# Mutating a minibinder against a DUF3455 protein

This site asks a binder to cover a chemically mixed surface, mostly β-strand, where aromatic and aliphatic side chains lie among amides, hydroxyls and charges. Covering nonpolar groups is generally favorable, but burying polar ones carries a cost unless they find new partners.

The target is a DUF3455 domain-containing protein from Methylococcaceae: MLRMLLLGTLLLAGTAFAECQGPAAIKPPVGHEAFGAAHAQGEQIYQCTFSQGQYAWQYLAPEAVLRNNQGQVIGKHFAGPTWEAADGSKVTGKVLEKLDVSPDTSVPWLLLEAVGHEGKGLLAQTRFITRIKTVGGLPPVSGCNSNHLGSEKRVAYTADYVFFKAR

The starting binder has 73 residues: QEFDEKELKKLFTPEQIEEIKKEFKKLKERGLGSLIAQLGVMYKVAMKYTGKIPEELEKMYDEVAKKTDSTPQ

Computed backbone of the complex, before any changes:
């Protein structure tokens, strides 16, 4: 009885340890601070392909609306990957790190580095971006075969994006 | 970046090339005009007209796919 309760406590501690490790693996470098955040709602776009003797869904791009905490549209997210603010400023990212928090259900959490900017607005100061709290967006488990080569599938996802600037 | 008509002529008839151009134009207008997306259109057209993927097209796809492994899902 008492030893089984201690094992249960260790399992809970294990899950707490994993939660503590997740954000740390995708944190931007020291000397950066968050200046904006958005809730993304949209889709991951896949294309049916054939490679190395196997049919597979090839990731192409996101397509999502970005909202603030009040649910107001504040931008969009699309190929690049690119984020565009309502003021027309844009940032393009490159993945540096990923963390599979829930690999059976959701796309990984990400740390991205800003590698391109357009416009002088809000996003021009972006140095790093994190994708967190992801839901869905994984490639379809079926439906890619010889009859569907080159076809698209759109898979729903949501995520939070946090934008970081140099302090 | 995209494969030019010279490269397309090695694998496709003029009719097939026109269909590839038309379909890829739709992708470009949506901001999806990558090499990998163009190759996907080529697969679709190849299957539509012949029911087979030419081995050379598969090799082209594999080479481009190696270079896009840094694109996240």
């Amino acid at each position: 009885m008492l030893r089984m309760l201690l094992l249960g406590t260790l399992l809970l501690a294990g899950t707490a340890f994993a939660e503590c490790q997740g954000p740390a693996a995708i944190k931007p470098p020291v000397g950066h601070e968050a200046f904006g955040a958005a809730h993304a709602q949209g889709e991951q776009i896949y294309q049916c392909t054939f490679s190395q003797g196997q049919y597979a869904w090839q990731y192409l791009a996101p397509e999502a609306v970005l909202r603030n905490n009040q649910g107001q549209v504040i931008g969009k997210h699309f190929a690049g990957p690119t984020w565009e603010a309502a003021d027309g400023s844009k940032v393009t990212g490159k993945v540096l790190e990923k963390l599979d928090v829930s690999p059976d259900t959701s796309v990984p959490w990400l740390l991205l580095e800003a590698v391109g900017h357009e416009g002088k607005g809000l996003l021009a100061q972006t140095r790093f971006i994190t994708r967190i709290k992801t839901v869905g967006g994984l490639p379809p488990v079926s439906g890619c075969n010889s009859n569907h080569l080159g076809s698209e599938k759109r898979v729903a996802y949501t995520a939070d994006y946090v934008f970081f600037k140099a302090r | 970046q995209e494969f030019d008509e010279k490269e397309l002529k090695k694998l496709f008839t003029p009719e097939q090339i026109e269909e590839i151009k038309k379909e890829f134009k739709k992708l470009k207008e949506r901001g999806l005009g990558s090499l990998i997306a163009q190759l996907g259109v080529m697969y679709k057209v190849a299957m539509k007209y012949t029911g087979k993927i030419p081995e050379e097209l598969e090799k082209m796809y594999d080479e481009v796919a190696k270079k896009t492994d840094s694109t996240p899902q």

Every structure and every effect on binding described here is computed, not measured. Mutations are always in the binder, and each mutant is compared with the parent sequence, the best design up to that point.

## Tyr43 to Glu and Pro72 to Ile

Tyr43, in helix 3, packs against target Thr49, Phe50 and Leu149 and hydrogen-bonds to the Phe50 backbone; Pro72, in the tail, rests on target Val95 and Leu110. The mutant performs about as well in silico, and the parent sequence stays. Glu43 keeps the hydrogen bond and Phe50 contact, suggesting that the ring is dispensable, while Ile72 retains Val95.

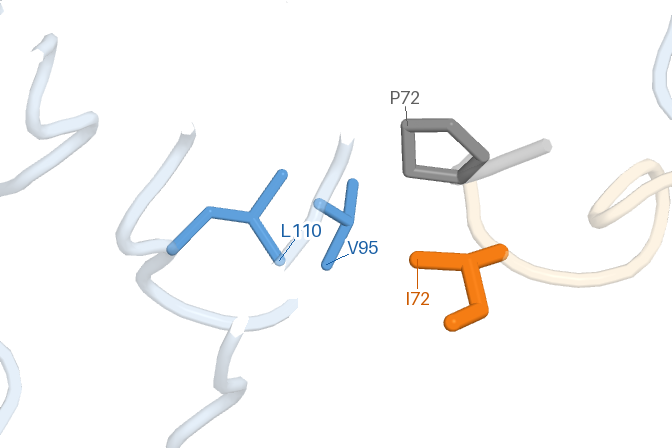
Pro72 to Ile near target Val95 and Leu110, with the old side chain gray, the new one orange and target residues blue. Each close-up shows one of several predicted models, with close polar atoms joined by dashes; some don't hold up in repeat predictions, and the text doesn't count them.

## Leu27 to Pro and Glu58 to His

Leu27, in helix 2, grazes target Glu152, and Glu58, in helix 4, lies against target Phe50. Together the mutations are expected to reduce affinity greatly. His58 still meets Phe50, whereas Pro27 has no stable contact and, lacking an amide hydrogen, may disrupt its helix.

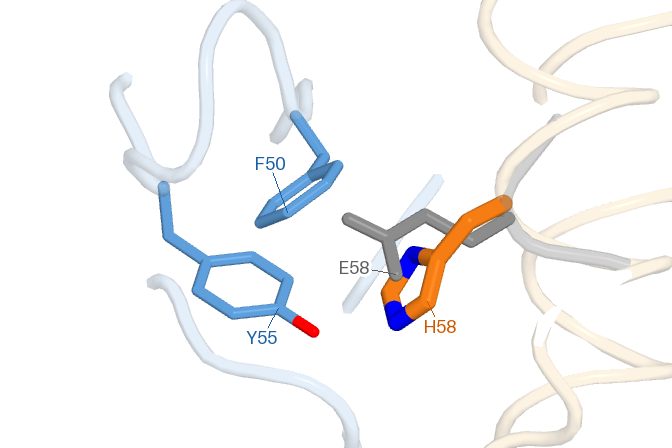
Glu58 to His near target Phe50 and Tyr55, with the old binder superimposed on the new pose.

## Arg30 to His and Tyr43 to Phe

Arg30, in helix 2, forms a salt bridge with target Glu152 near the like-charged Arg154; Tyr43 hydrogen-bonds to the target's Phe50 backbone. This mutant underperforms badly in silico. His30 loses contact, and Phe43 preserves the packing but not the hydrogen bond. Either loss could contribute.

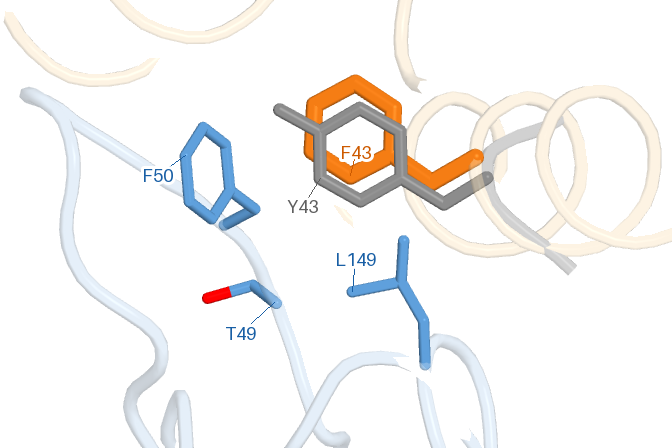
Tyr43 to Phe beside target Thr49, Phe50 and Leu149.

## Gly40 to Phe and Thr71 to His

Gly40, in helix 3, skims target Gln47 and Gly150, as the tail's Thr71 does target Tyr59. The pair is expected to reduce affinity. The binder docks differently, with Phe40 on target Leu99, Leu110, Leu111 and Thr130 and His71 disengaged. The original pose may lack room for a ring at position 40.

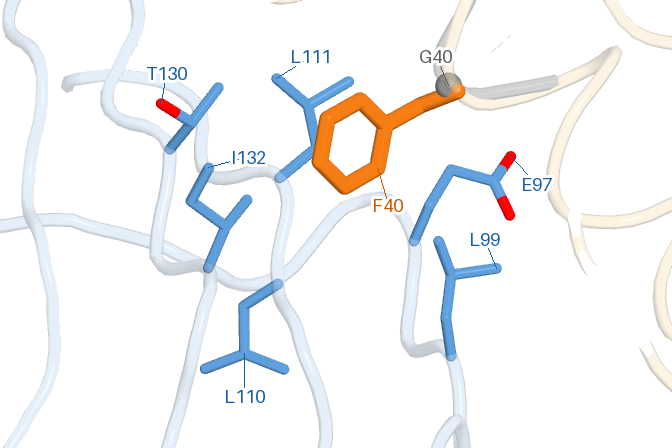
Gly40 to Phe near target Leu99, Leu110, Leu111 and Thr130, with the old binder superimposed on the new pose.

## Lys9 to Ser and Leu32 to Ile

Lys9, in helix 1, has no lasting target contact, while the loop residue Leu32 brushes target Ile45, Ala61, Ala79 and Glu152. The mutant outperforms in silico and becomes the parent sequence. Ile32 settles on target Ala61 and Ser9 remains unengaged, modest changes that do not clearly explain the gain.

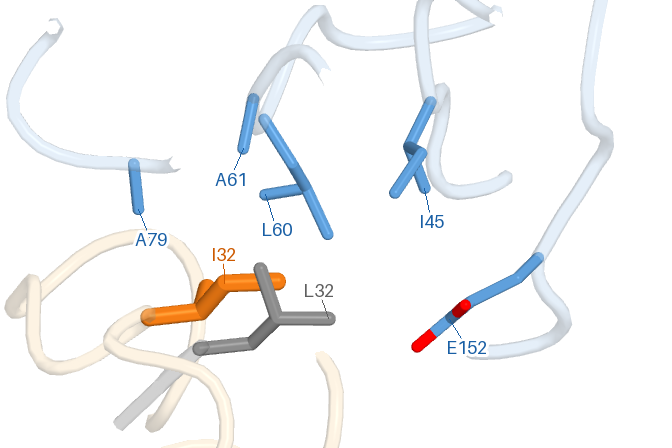
Leu32 to Ile among target Ile45, Leu60, Ala61, Ala79 and Glu152.

## Ala37 to Gln and Met47 to Ile

In helix 3, Ala37 lightly touches target Gln47 and Leu60, and Met47 packs against target Ser146 and Leu149. These mutations are expected to reduce affinity sharply. No reliable binding arrangement emerges, so crowding by Gln37 or a poor fit of the branched Ile47 remains conjecture.

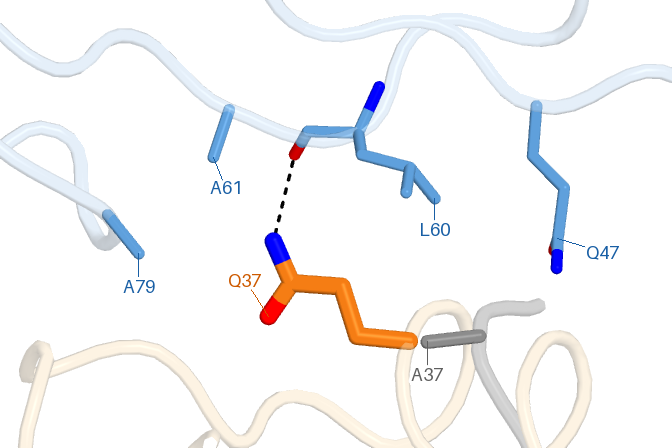
Ala37 to Gln near target Gln47, Leu60, Ala61 and Ala79.

## Arg30 to Val and Val41 to Ile

Here Arg30 pairs with target Glu63 and Glu152, while Val41, in helix 3, just reaches target Gln47. In silico, the mutant underperforms by a wide margin. Val30 forms no salt bridge, Ile41 adds no contact, and binder Ile36 and Tyr43 lose some packing. Valine's modest helix propensity may compound these losses.

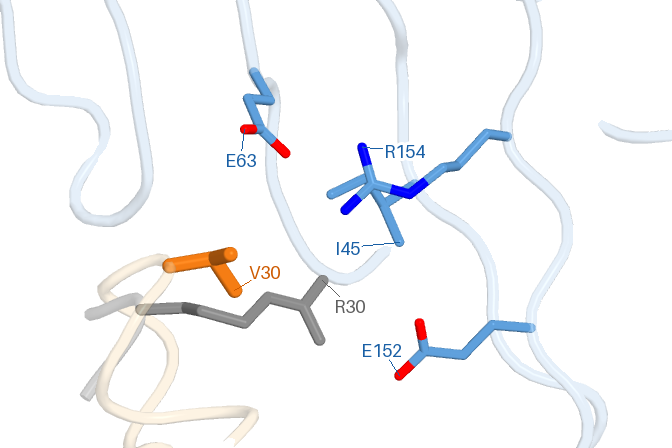
Arg30 to Val near target Ile45, Glu63, Glu152 and Arg154.

## Tyr43 to Gln and Asp62 to Ala

Tyr43 lies across target Thr49, Phe50 and Leu149, and Asp62, in helix 4, hydrogen-bonds to target Ser51. The combination is expected to enhance affinity and is carried forward. Gln43 keeps the Phe50 backbone hydrogen bond and packs against Phe50 and Leu149, and binder Ile53 now reaches Phe50 too. Ala62 gives up its hydrogen bond but may stabilize the helix.

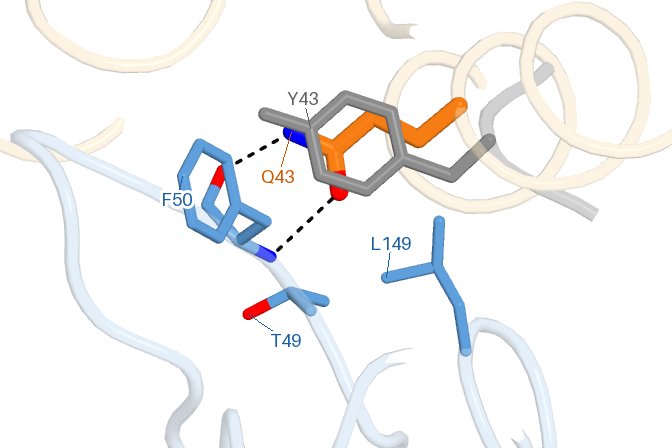
Tyr43 to Gln beside target Thr49, Phe50 and Leu149.

## Ile36 to Ser and Thr71 to Gln

Ile36, in helix 3, rests on target Gln58. Thr71 now packs against target Val95, Lys98 and Leu110 and hydrogen-bonds to Lys98. The mutant falls far short of the parent sequence in silico. Ser36 loses contact and Gln71 only grazes target Lys94 and Val95, so the cost probably reflects lost packing at either site or both.

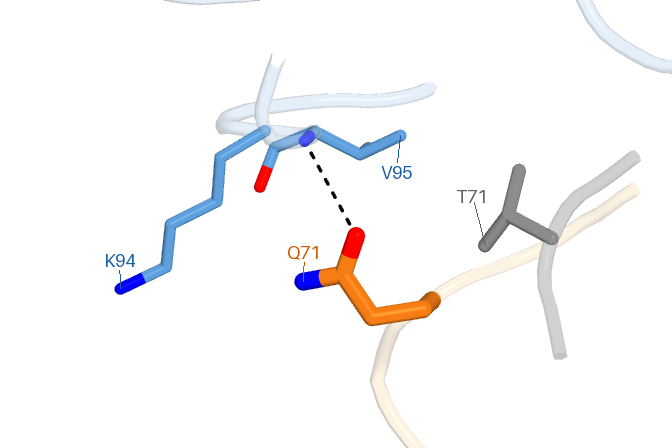
Thr71 to Gln near target Lys94 and Val95, with the old binder superimposed on the new pose.

## Ile36 to Leu and Lys44 to Asn

Ile36 contacts target Gln58, and Lys44, also in helix 3, lies on target Gly150. Replacing both is expected to reduce affinity. Leu36 still meets Gln58, but Asn44 scarcely reaches target Leu149 and Gly150, perhaps because it lacks lysine's long methylene chain.

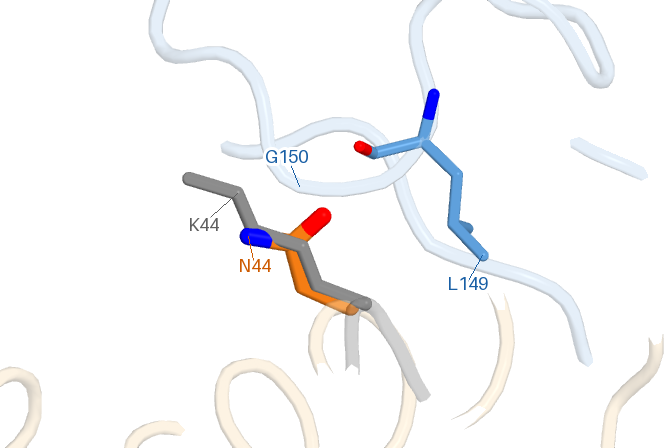
Lys44 to Asn beside target Leu149 and Gly150.

## Ala37 to Arg and Pro72 to Arg

Ala37 skims target Gln47 and Leu60. Pro72 now nestles among target Gln44, Tyr46, Tyr59 and Val107, its backbone hydrogen-bonded to Arg131. The mutant underperforms severely in silico. Arg37 packs on Leu60 and pairs with target Glu152, but binder Arg30 loses that partner, and Arg72 retains only Tyr59. The new salt bridge thus appears merely to replace another while the tail loosens.

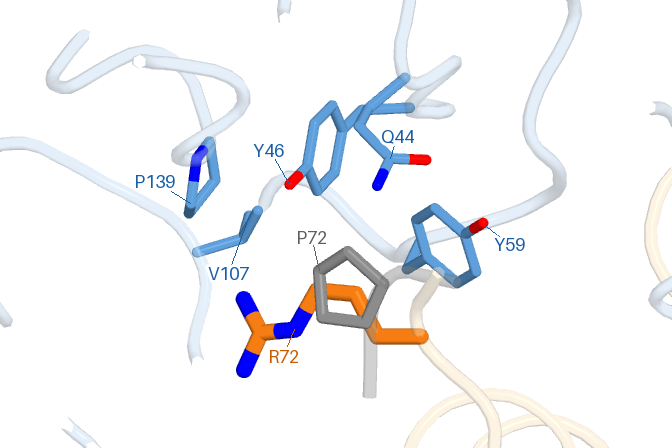
Pro72 to Arg among target Gln44, Tyr46, Tyr59, Val107 and Pro139.

## Ile36 to Phe and Ala62 to Asn

Ile36 sits against target Gln58, while Ala62 hardly touches target Ser51 and Gln52. The mutations are expected to reduce affinity substantially. Phe36 keeps its contact and Asn62 hydrogen-bonds to Ser51, yet binder Ser70 and Thr71 lose hydrogen bonds to target Gln58 and Lys98. The larger side chains may unsettle the tail.

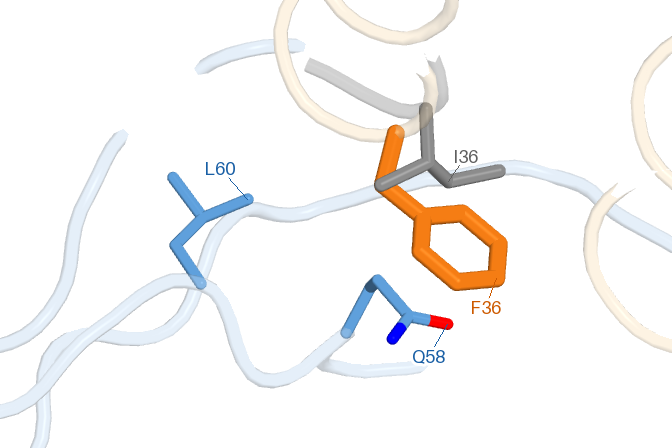
Ile36 to Phe beside target Gln58 and Leu60.

## Gly40 to Gln and Tyr61 to Glu

Gly40 lies close to target Gln47; Tyr61, in helix 4, packs against target Thr49 and Ser51 and hydrogen-bonds to Thr49. A large loss of affinity is expected. The binder shifts, placing Gln40 on Gln47 and Thr49, while Glu61 hydrogen-bonds to Ser51 and leaves Thr49. As with Phe40, added bulk may prevent close approach.

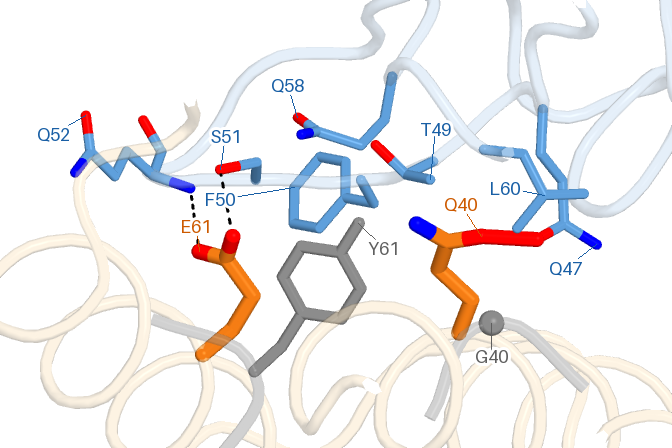
Gly40 to Gln and Tyr61 to Glu near target Gln47, Thr49, Phe50, Ser51 and Gln58.

## Arg30 to Asn and Gln43 to Ile

Arg30 pairs with target Glu152, and Gln43 hydrogen-bonds to the target's Phe50 backbone. In silico, this mutant underperforms heavily. Asn30 barely reaches Glu152, and Ile43 keeps only target Leu149. Like Phe43, it has no side-chain group able to make the hydrogen bond, a plausible shared weakness.

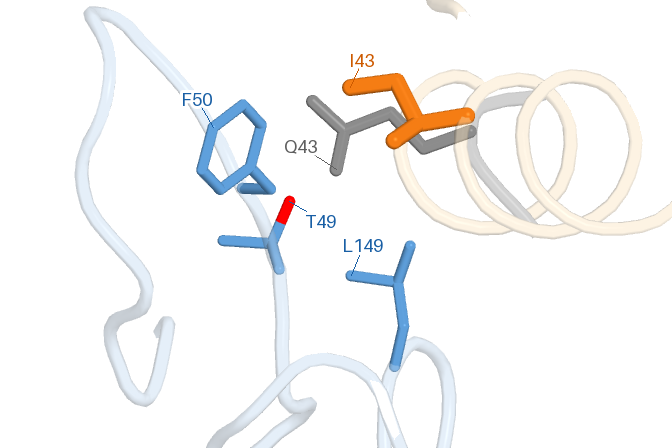
Gln43 to Ile beside target Thr49, Phe50 and Leu149.

## Ile53 to Val and Gln73 to Leu

Ile53, in a loop, covers target Phe50 and Leu149. The terminal Gln73 packs against target Pro81 and Val95 and makes backbone hydrogen bonds to Tyr59, His77 and Tyr161. Affinity is expected to change little, so the parent sequence stands. Val53 retains Phe50, and Leu73 packs on Tyr59 and Pro81 with the same hydrogen bonds, which presumably depend little on its side chain.

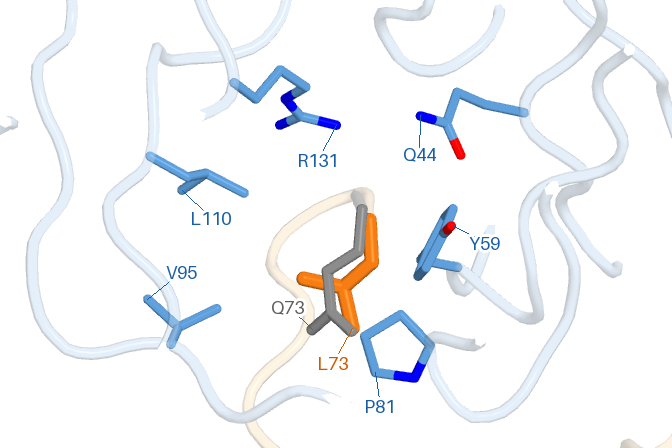
Gln73 to Leu near target Tyr59, Pro81 and Val95.

## Arg30 to Asn and Tyr61 to Gln

Arg30 engages target Glu152, and Tyr61 lies on target Thr49 and Ser51. The mutant roughly matches the parent sequence in silico and is not adopted. Asn30 makes no stable contact, while Gln61 hydrogen-bonds to Ser51. Neither the salt bridge nor the ring seems essential, which points toward Ile43 as the liability in the earlier Asn30 mutant.

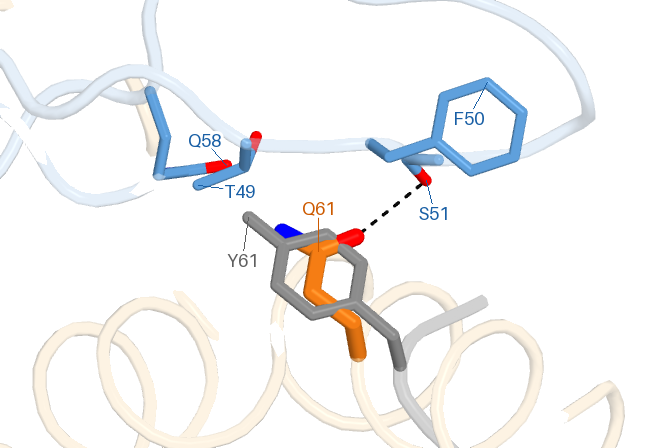
Tyr61 to Gln near target Thr49, Phe50, Ser51 and Gln58.

## Ala37 to Pro and Ala62 to Pro

Both alanines are helical, with Ala37 grazing target Gln47 and Leu60, and Ala62 target Ser51 and Gln52. The prolines are expected to reduce affinity greatly. Pro37 packs on Leu60, but Pro62 makes no stable contact and binder Tyr61 leaves target Thr49, consistent with helix distortion.

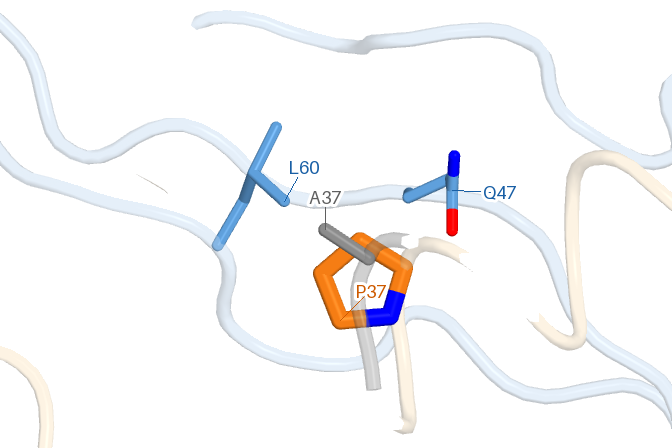
Ala37 to Pro beside target Gln47 and Leu60.

## Ile32 to Leu and Val41 to Arg

Ile32 packs against target Leu60 and Ala61, while Val41 only brushes target Gln47. The mutant outperforms in silico and becomes the parent sequence. Leu32 rests on target Ile45. Arg41 hydrogen-bonds to Gln47 and the target's Gly150 backbone and joins binder Arg30 in pairing with Glu152. Since Leu32 simply restores the starting residue, this polar network is the likelier cause, although it is not tested alone.

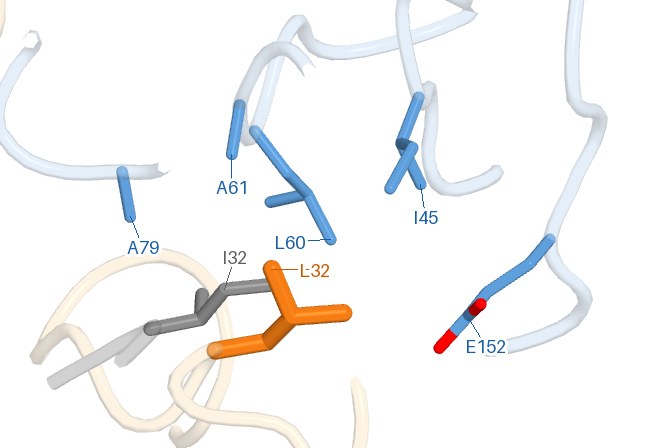
Ile32 to Leu among target Ile45, Leu60, Ala61, Ala79 and Glu152.

## What the target wants from a binder

The best design carries Lys9 to Ser, Val41 to Arg, Tyr43 to Gln and Asp62 to Ala. It far outperforms the starting binder in silico, with a confidently predicted interface.

Its sequence is: QEFDEKELSKLFTPEQIEEIKKEFKKLKERGLGSLIAQLGRMQKVAMKYTGKIPEELEKMYAEVAKKTDSTPQ

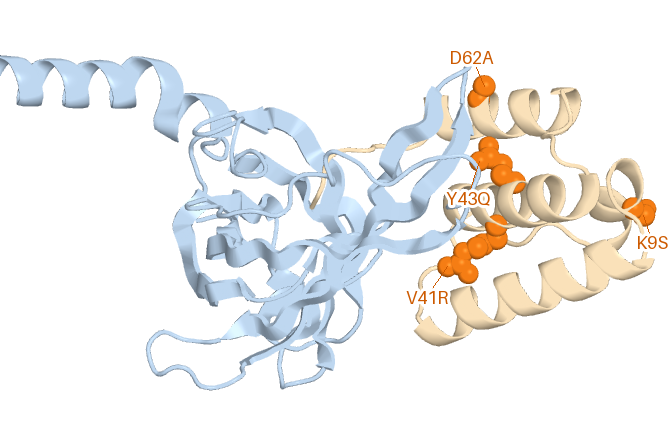
The final complex, with the target pale blue, the binder pale orange and side chains that differ from the start shown as orange spheres.

Because the mutations come in pairs, individual preferences are inferences. The predictions favor an interface centered on binder helix 3, with arginine at 41 reaching target Gln47, Gly150 and Glu152, and a side chain at 43, such as glutamine, that hydrogen-bonds to the target's Phe50 backbone. They also favor isoleucine at 36 against target Gln58, long side chains at 44 and 47 over target Leu149, and alanine at 62. In the binder's tail, Thr71 and Pro72 supply packing and residue 73 supplies backbone hydrogen bonds.

Binder positions 30, 53, 61 and 73 accept some substitutions in suitable pairings. The predictions argue against enlarging Ala37 or Gly40, placing a purely nonpolar side chain at 43, or introducing proline into the helices.